Biochemist: This site mixes greasy and aromatic side chains with charged ones along strands and loops. How does a binder cover the former without stranding the latter? The target is a bacterial DUF1653 domain-containing protein, and the binder is an 82-residue minibinder.

Target: MQLGIYRHYKGREYLVIGIAKYEENLEDMVIYQALYDDYTLWARKREVFEEQVDIPEAGYSGPRFQFVRPFTPEDLVAHPQALWTAR

Starting binder: SLFGVVVRPRSAAELKAFLERAGYPAAPERHEKAFERIFSDPGLEVEAVIIPNAEDPDSPYLLLRITDKATGRPTFRLFGLN

This is the structural model for those sequences.
């Protein structure tokens, strides 16, 4: 899975910062941050994050989250609360 | 170099016990948007943040970011809190 900016099918963007092992059941959990409002961090099962969806009422069929591009230092101007770190 | 308790806990129970001794779970009620450093030595940095669980607001997650200082590469571990 590539780290960086993803777009949810409803149009909002998120920063994927990593994959965590959920220690209670050893599942992979995608760790991602809303790039809007309060910049909330979320966790979701990797299988659900990466799944294909069919949302007839939205006229959408495709990935739940679409990779857009890597996060760059320039993105910190627009998103100063982003939890991106240089490697 | 570091082995043992902090670097490689063998179970979630060991990690929770470590965090309790360090006093971190004592303030789990705020969902901070930034990692807080809870341990650091020359080889390792451990940062923690409590994040929401949309499926069960009473069971937030403890997220650890564990950075190997020799490489700068983080790994993440996630724990359920009650």
């Amino acid at each position: 899975m590539q780290l960086g900016i993803y777009r949810h099918y409803k149009g909002r963007e998120y920063l994927v910062i990593g994959i965590a092992k959920y220690e209670e059941n050893l599942e992979d959990m995608v760790i991602y941050q809303a790039l809007y409002d309060d910049y909330t961090l979320w966790a979701r099962k990797r299988e659900v994050f990466e799944e294909q969806v069919d949302i007839p009422e939205a006229g959408y069929s495709g990935p739940r989250f679409q990779f857009v591009r890597p996060f760059t230092p320039e993105d910190l101007v627009a998103h100063p609360q982003a939890l991106w770190t240089a490697r | 170099s570091l082995f043992g308790v902090v670097v490689r806990p063998r179970s979630a129970a060991e990690l929770k016990a470590f965090l309790e001794r360090a006093g971190y779970p004592a303030a789990p009620e705020r969902h901070e948007k930034a990692f807080e450093r809870i341990f650091s030595d020359p080889g390792l940095e451990v940062e923690a943040v409590i994040i929401p669980n949309a499926e069960d607001p009473d069971s937030p997650y403890l997220l650890l970011r564990i950075t190997d200082k020799a490489t700068g590469r983080p790994t993440f571990r996630l724990f359920g809190l009650n």

Structural biologist: All structures and outcomes here come from computation, not from experiment.

Biochemist: The opening round swaps binder Lys33→Glu/Tyr61→Phe.

Structural biologist: Predicted affinity falls. Lys33, in the second helix, loses target Asp38, which a glutamate might repel. Position 61, in the second strand, loses target Tyr22 and Ala43. The pose shifts, and either swap could be responsible.

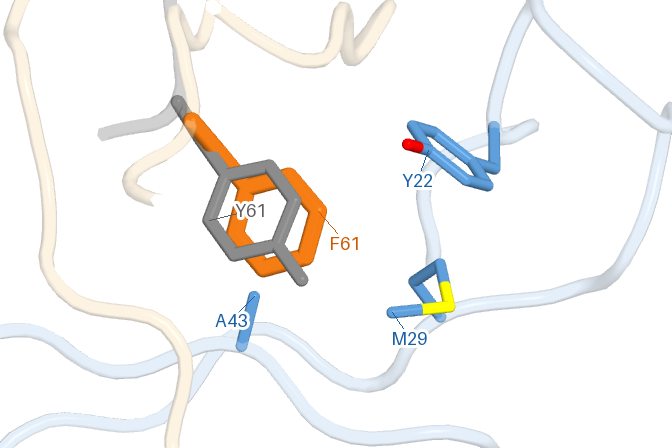
Tyr61→Phe beside target Tyr22, Met29 and Ala43, with the old side chain gray, the new one orange and target residues blue. Throughout, dashed lines are the polar contacts of just the one model drawn; a bond that most other predictions lack is treated as absent in the text.

Biochemist: What about Pro9→Val/Pro28→Val?

Structural biologist: The pair is predicted to be helpful and becomes the running best. Neither position, in a loop and the second helix respectively, holds a steady target contact before or after. However, the pose shifts: binder Val6 reaches target Trp84 and Ala86, and binder Arg65 hydrogen-bonds to Trp84's backbone. Removing proline's constraints may let the binder settle differently.

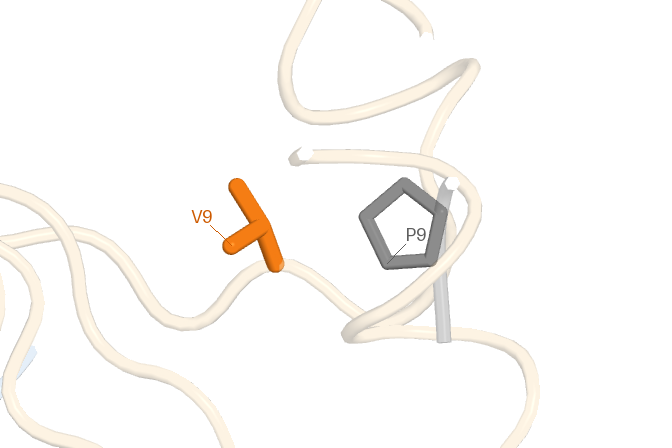
Pro9→Val, with the old binder laid onto the new pose and no target residue close enough to draw.

Biochemist: And Leu78→Phe/Phe79→Ala, in the third strand?

Structural biologist: That scores far below the running best. Leu78 had joined backbones with target Lys21 and Glu23 while nestling against Tyr22, Met29 and Ala43; Phe79 had rested on Glu23. The variant yields no reliable bound structure.

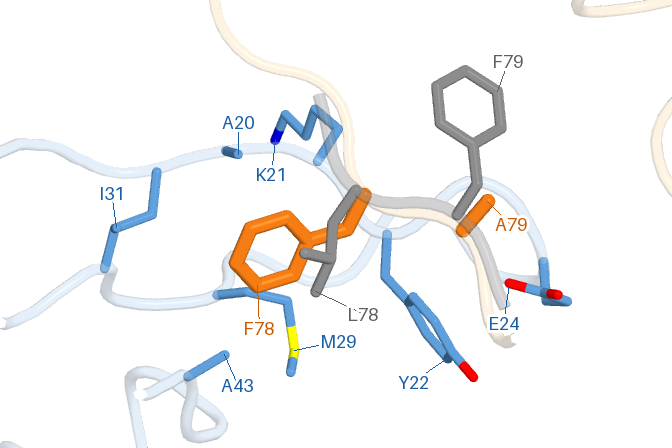
Leu78→Phe/Phe79→Ala near target Lys21, Tyr22, Met29 and Ala43.

Biochemist: What does Asp68→Ser do?

Structural biologist: It is predicted to be harmless but brings no gain, so Asp68 stays. Neither side chain engages the target from this second-strand position.

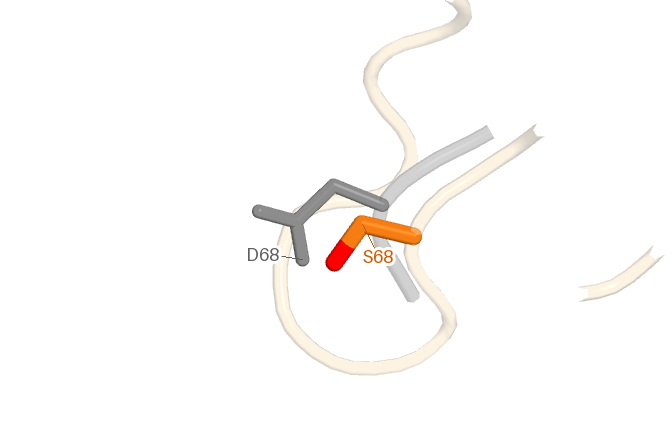
Asp68→Ser, with no target residue close enough to draw.

Biochemist: Suppose the third strand gains a hydroxyl, with Phe76→Tyr.

Structural biologist: Predicted affinity holds steady. Both rings lie against target Ile17, Gly18 and Ala20. A backbone hydrogen bond to target Lys21 appears without evident benefit, and Phe76 stays.

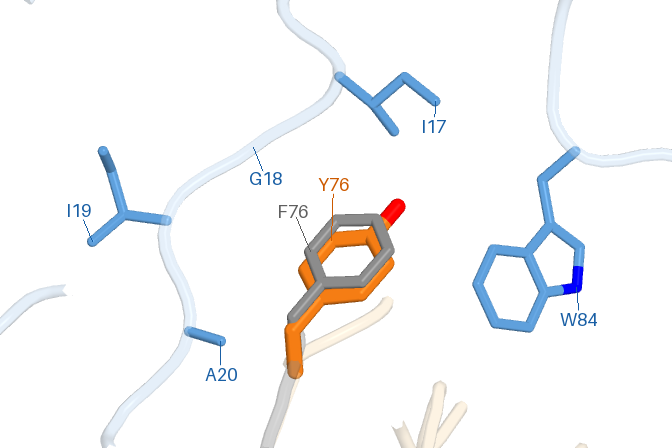
Phe76→Tyr beside target Ile17, Gly18 and Ala20.

Biochemist: How does Glu47→Leu fare in the first strand?

Structural biologist: Predicted affinity falls sharply. Glu47 had leaned on target Trp84 and hydrogen-bonded to Ala86's backbone. Leucine keeps neither contact, and the binder sits differently. The polar tip, which leucine lacks, may help hold this target loop.

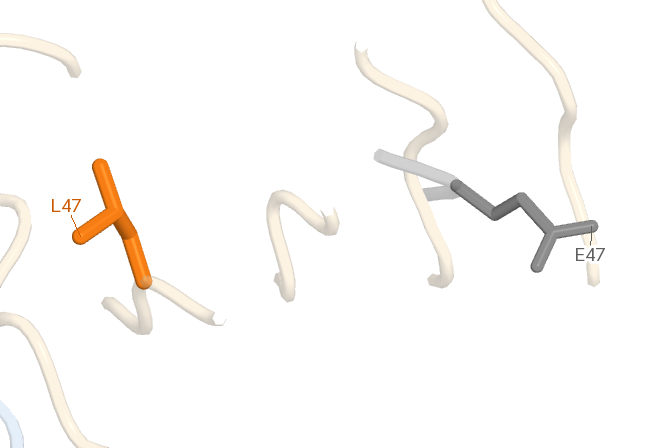
Glu47→Leu, with the old binder laid onto the new pose and no target residue close enough to draw.

Biochemist: Then take Glu47→Asp/Val49→Ala.

Structural biologist: Together they are predicted to be harmful. Both shortened side chains lose target Trp84, as do binder Val6 and Arg65, and the Ala86 hydrogen bond goes. Binder Phe35 picks up target Leu41 and Leu83, apparently without compensating. Reach may matter, but the two swaps cannot be separated here.

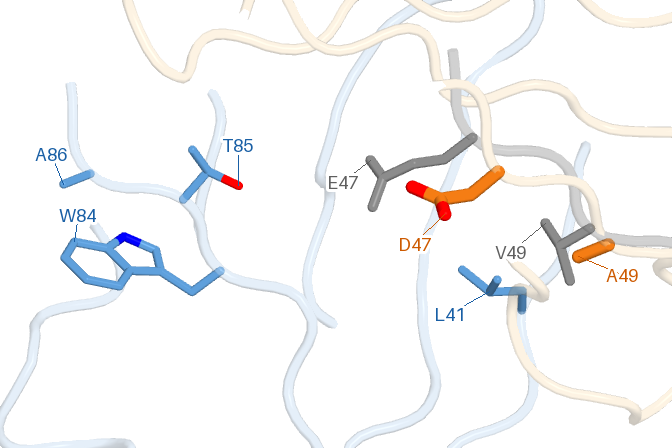
Glu47→Asp/Val49→Ala near target Leu41, Trp84 and Ala86.

Biochemist: What happens with Leu78→Phe alone?

Structural biologist: It scores far below the running best, with no trustworthy pose. This swap therefore suffices for a loss like the earlier pair's. The ring is probably too bulky for the space among target Tyr22, Met29 and Ala43.

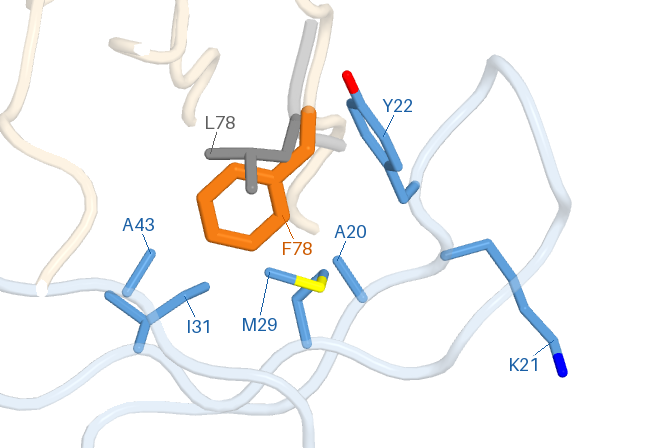
Leu78→Phe among target Tyr22, Met29, Ile31 and Ala43.

Biochemist: And Arg65→Gln, in the second strand?

Structural biologist: It scores level with the running best and is not kept. Glutamine gives up arginine's packing and hydrogen bond with target Trp84, suggesting that those contribute little.

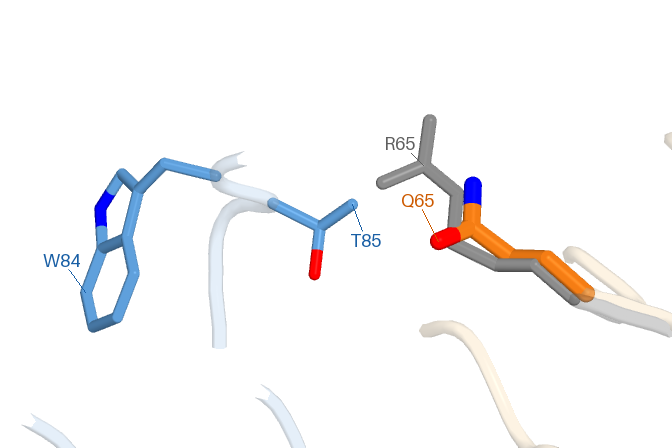
Arg65→Gln near target Trp84 and Thr85.

Biochemist: How about Leu78→Lys?

Structural biologist: Predicted affinity falls steeply. Leucine's contacts give way to no dependable binding arrangement. Putting a charge into that largely nonpolar hollow would plausibly be costly.

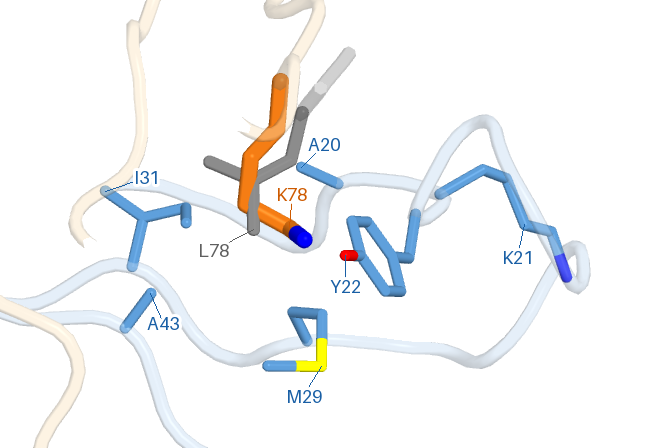
Leu78→Lys among target Tyr22, Met29, Ile31 and Ala43.

Biochemist: What does the Arg65→Val round show?

Structural biologist: Predicted affinity is essentially unchanged, so arginine stays. Position 65 again releases target Trp84, as does binder Val6, while binder Pro74 meets target Arg87. The position seems tolerant of quite different chemistry.

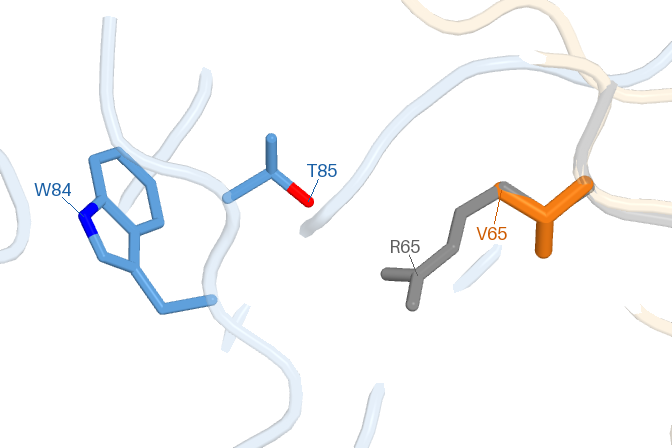
Arg65→Val near target Trp84 and Thr85.

Biochemist: Consider Phe76→Trp/Leu78→Val.

Structural biologist: The combination is predicted to be harmless, though no better, and is set aside. Tryptophan trades target Gly18 for Ile19 and Trp84. Valine loses target Ala43 but retains Tyr22, Met29 and the backbone pairing. Each may be tolerated, or a gain may mask a loss.

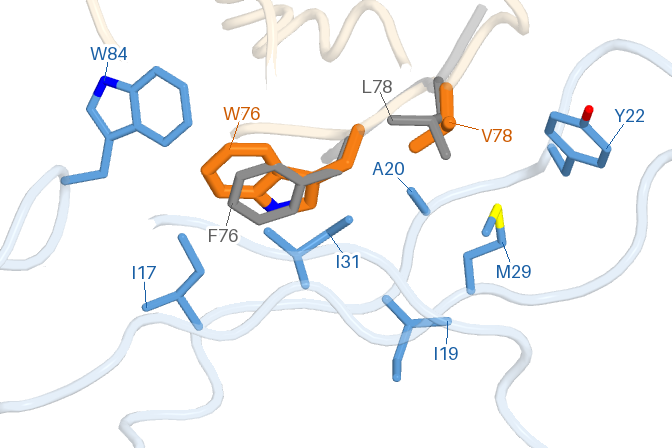
Phe76→Trp/Leu78→Val near target Ile17, Ile19, Tyr22, Met29 and Trp84.

Biochemist: What about reversing a third-strand charge, Arg73→Glu?

Structural biologist: Predicted affinity rises, and Glu73 joins the running best. The contacts do not explain why: neither residue steadily touches the target, and binder Val6 and Arg65 actually lose interactions.

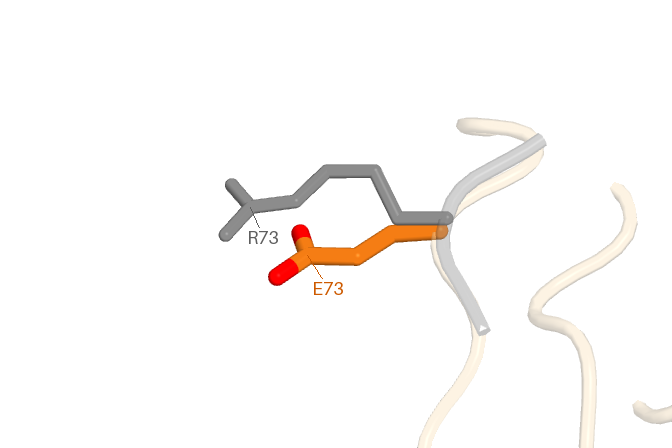
Arg73→Glu, with no target residue close enough to draw.

Biochemist: And Val49→Ala by itself?

Structural biologist: It is predicted to be very harmful. In this running best, Val49 rests against target Leu41; with alanine, no credible pose emerges. Valine probably supplies nonpolar bulk and supports the strand. The earlier pair containing Ala49 suffered less, but it also had Asp47 and Arg73, so context may matter.

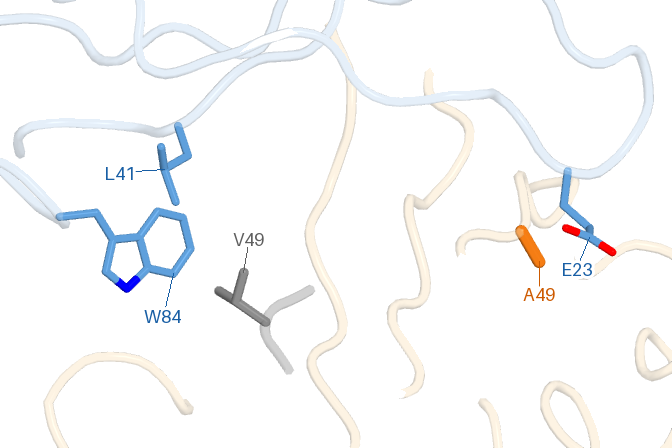
Val49→Ala laid onto the earlier pose, near target Leu41 and Trp84.

Biochemist: How does Arg77→Ala/Leu78→Gln compare?

Structural biologist: It scores far below the running best. Ala77 still touches target Glu23 but cannot form arginine's salt bridge. Gln78 keeps the backbone pairing, yet loses target Ala43 and brings a polar amide beside Tyr22 and Met29. Either change could hurt, despite a new salt bridge from binder Arg30 to target Glu24.

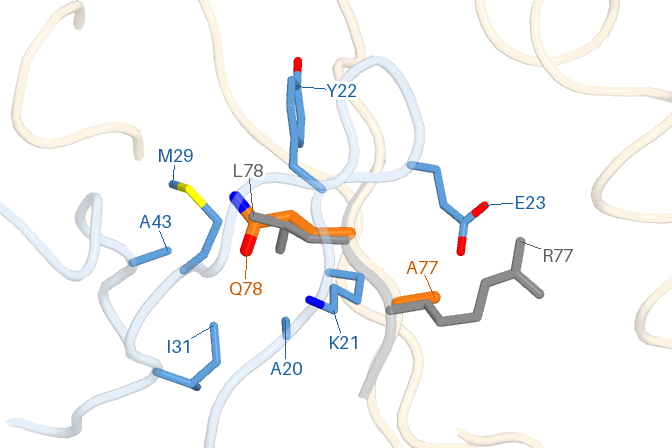
Arg77→Ala/Leu78→Gln near target Tyr22, Glu23, Met29 and Ala43.

Biochemist: What comes of Pro52→Ala, in the first strand?

Structural biologist: Predicted affinity rises, making this the running best. Proline had sat against target Thr40 and Trp42. Alanine keeps Trp42 and forms backbone hydrogen bonds with target Leu41 and Ala43. Binder Ala54 leaves Trp42 to bond with Ala43's backbone and touch Arg44, and binder Arg30 bridges to target Glu24. Proline has no backbone NH to donate, so replacing it probably lets the strands pair.

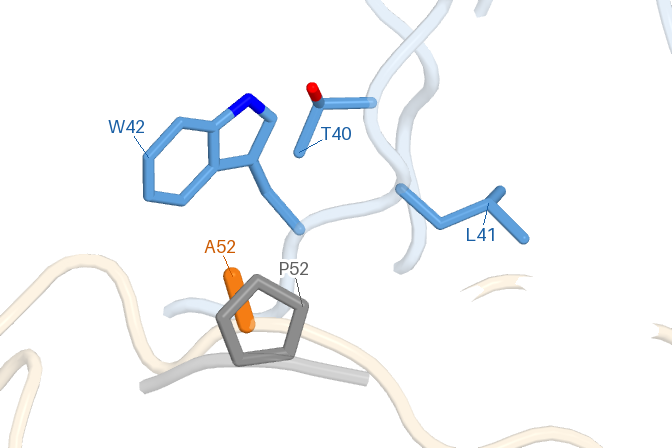
Pro52→Ala beside target Thr40, Leu41 and Trp42.

Biochemist: And Phe76→Tyr on this background?

Structural biologist: It scores level with the running best, so phenylalanine stays. Both rings cover target Ile17, Gly18, Ala20 and Trp84, with the same backbone bond to Lys21. The hydroxyl seems to add nothing.

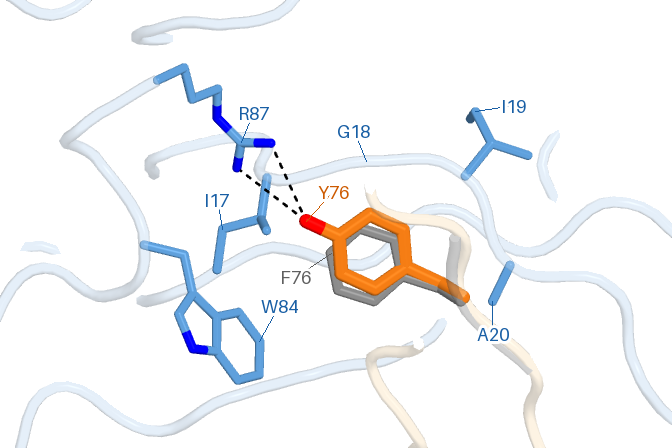
Phe76→Tyr near target Ile17, Gly18, Ala20 and Trp84.

Biochemist: Which design is best overall?

Structural biologist: The one carrying Pro9→Val/Pro28→Val/Pro52→Ala/Arg73→Glu. Its predicted affinity is far above the starting binder's, and its interface is modelled with confidence.

Final binder: SLFGVVVRVRSAAELKAFLERAGYPAAVERHEKAFERIFSDPGLEVEAVIIANAEDPDSPYLLLRITDKATGEPTFRLFGLN

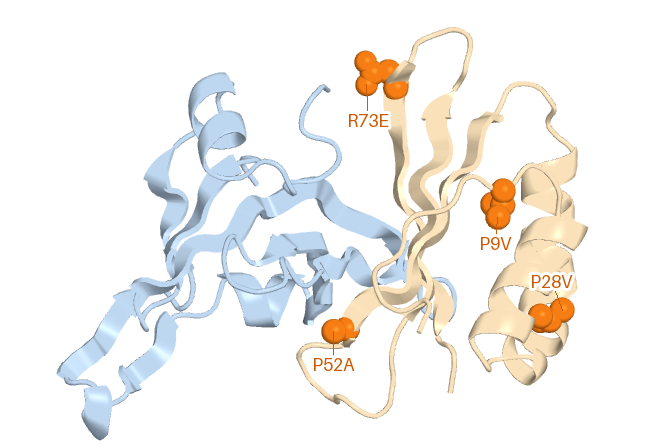
The final complex, with the target pale blue, the binder pale orange and side chains that differ from the start as orange spheres.

Biochemist: So what does this target want from a binder?

Structural biologist: The predictions favor backbone pairing along two stretches: binder positions 52 and 54 with target Leu41 and Ala43, and positions 76 and 78 with target Lys21 and Glu23. For side chains, they favor alanine over proline at 52, valine at 49 against target Leu41, and a modest aliphatic residue at 78, with leucine the best supported. Position 76 accommodates an aromatic ring, glutamate suits 47 beside target Trp84, and 65 and 68 appear forgiving.

Tyr61 and Arg77 look worth keeping, though each was changed only in a pair. Val9 with Val28, and Glu73, are favored without direct contacts. The predictions argue against phenylalanine or lysine at 78, leucine at 47, alanine at 49, and a proline where the backbone needs to donate a hydrogen bond.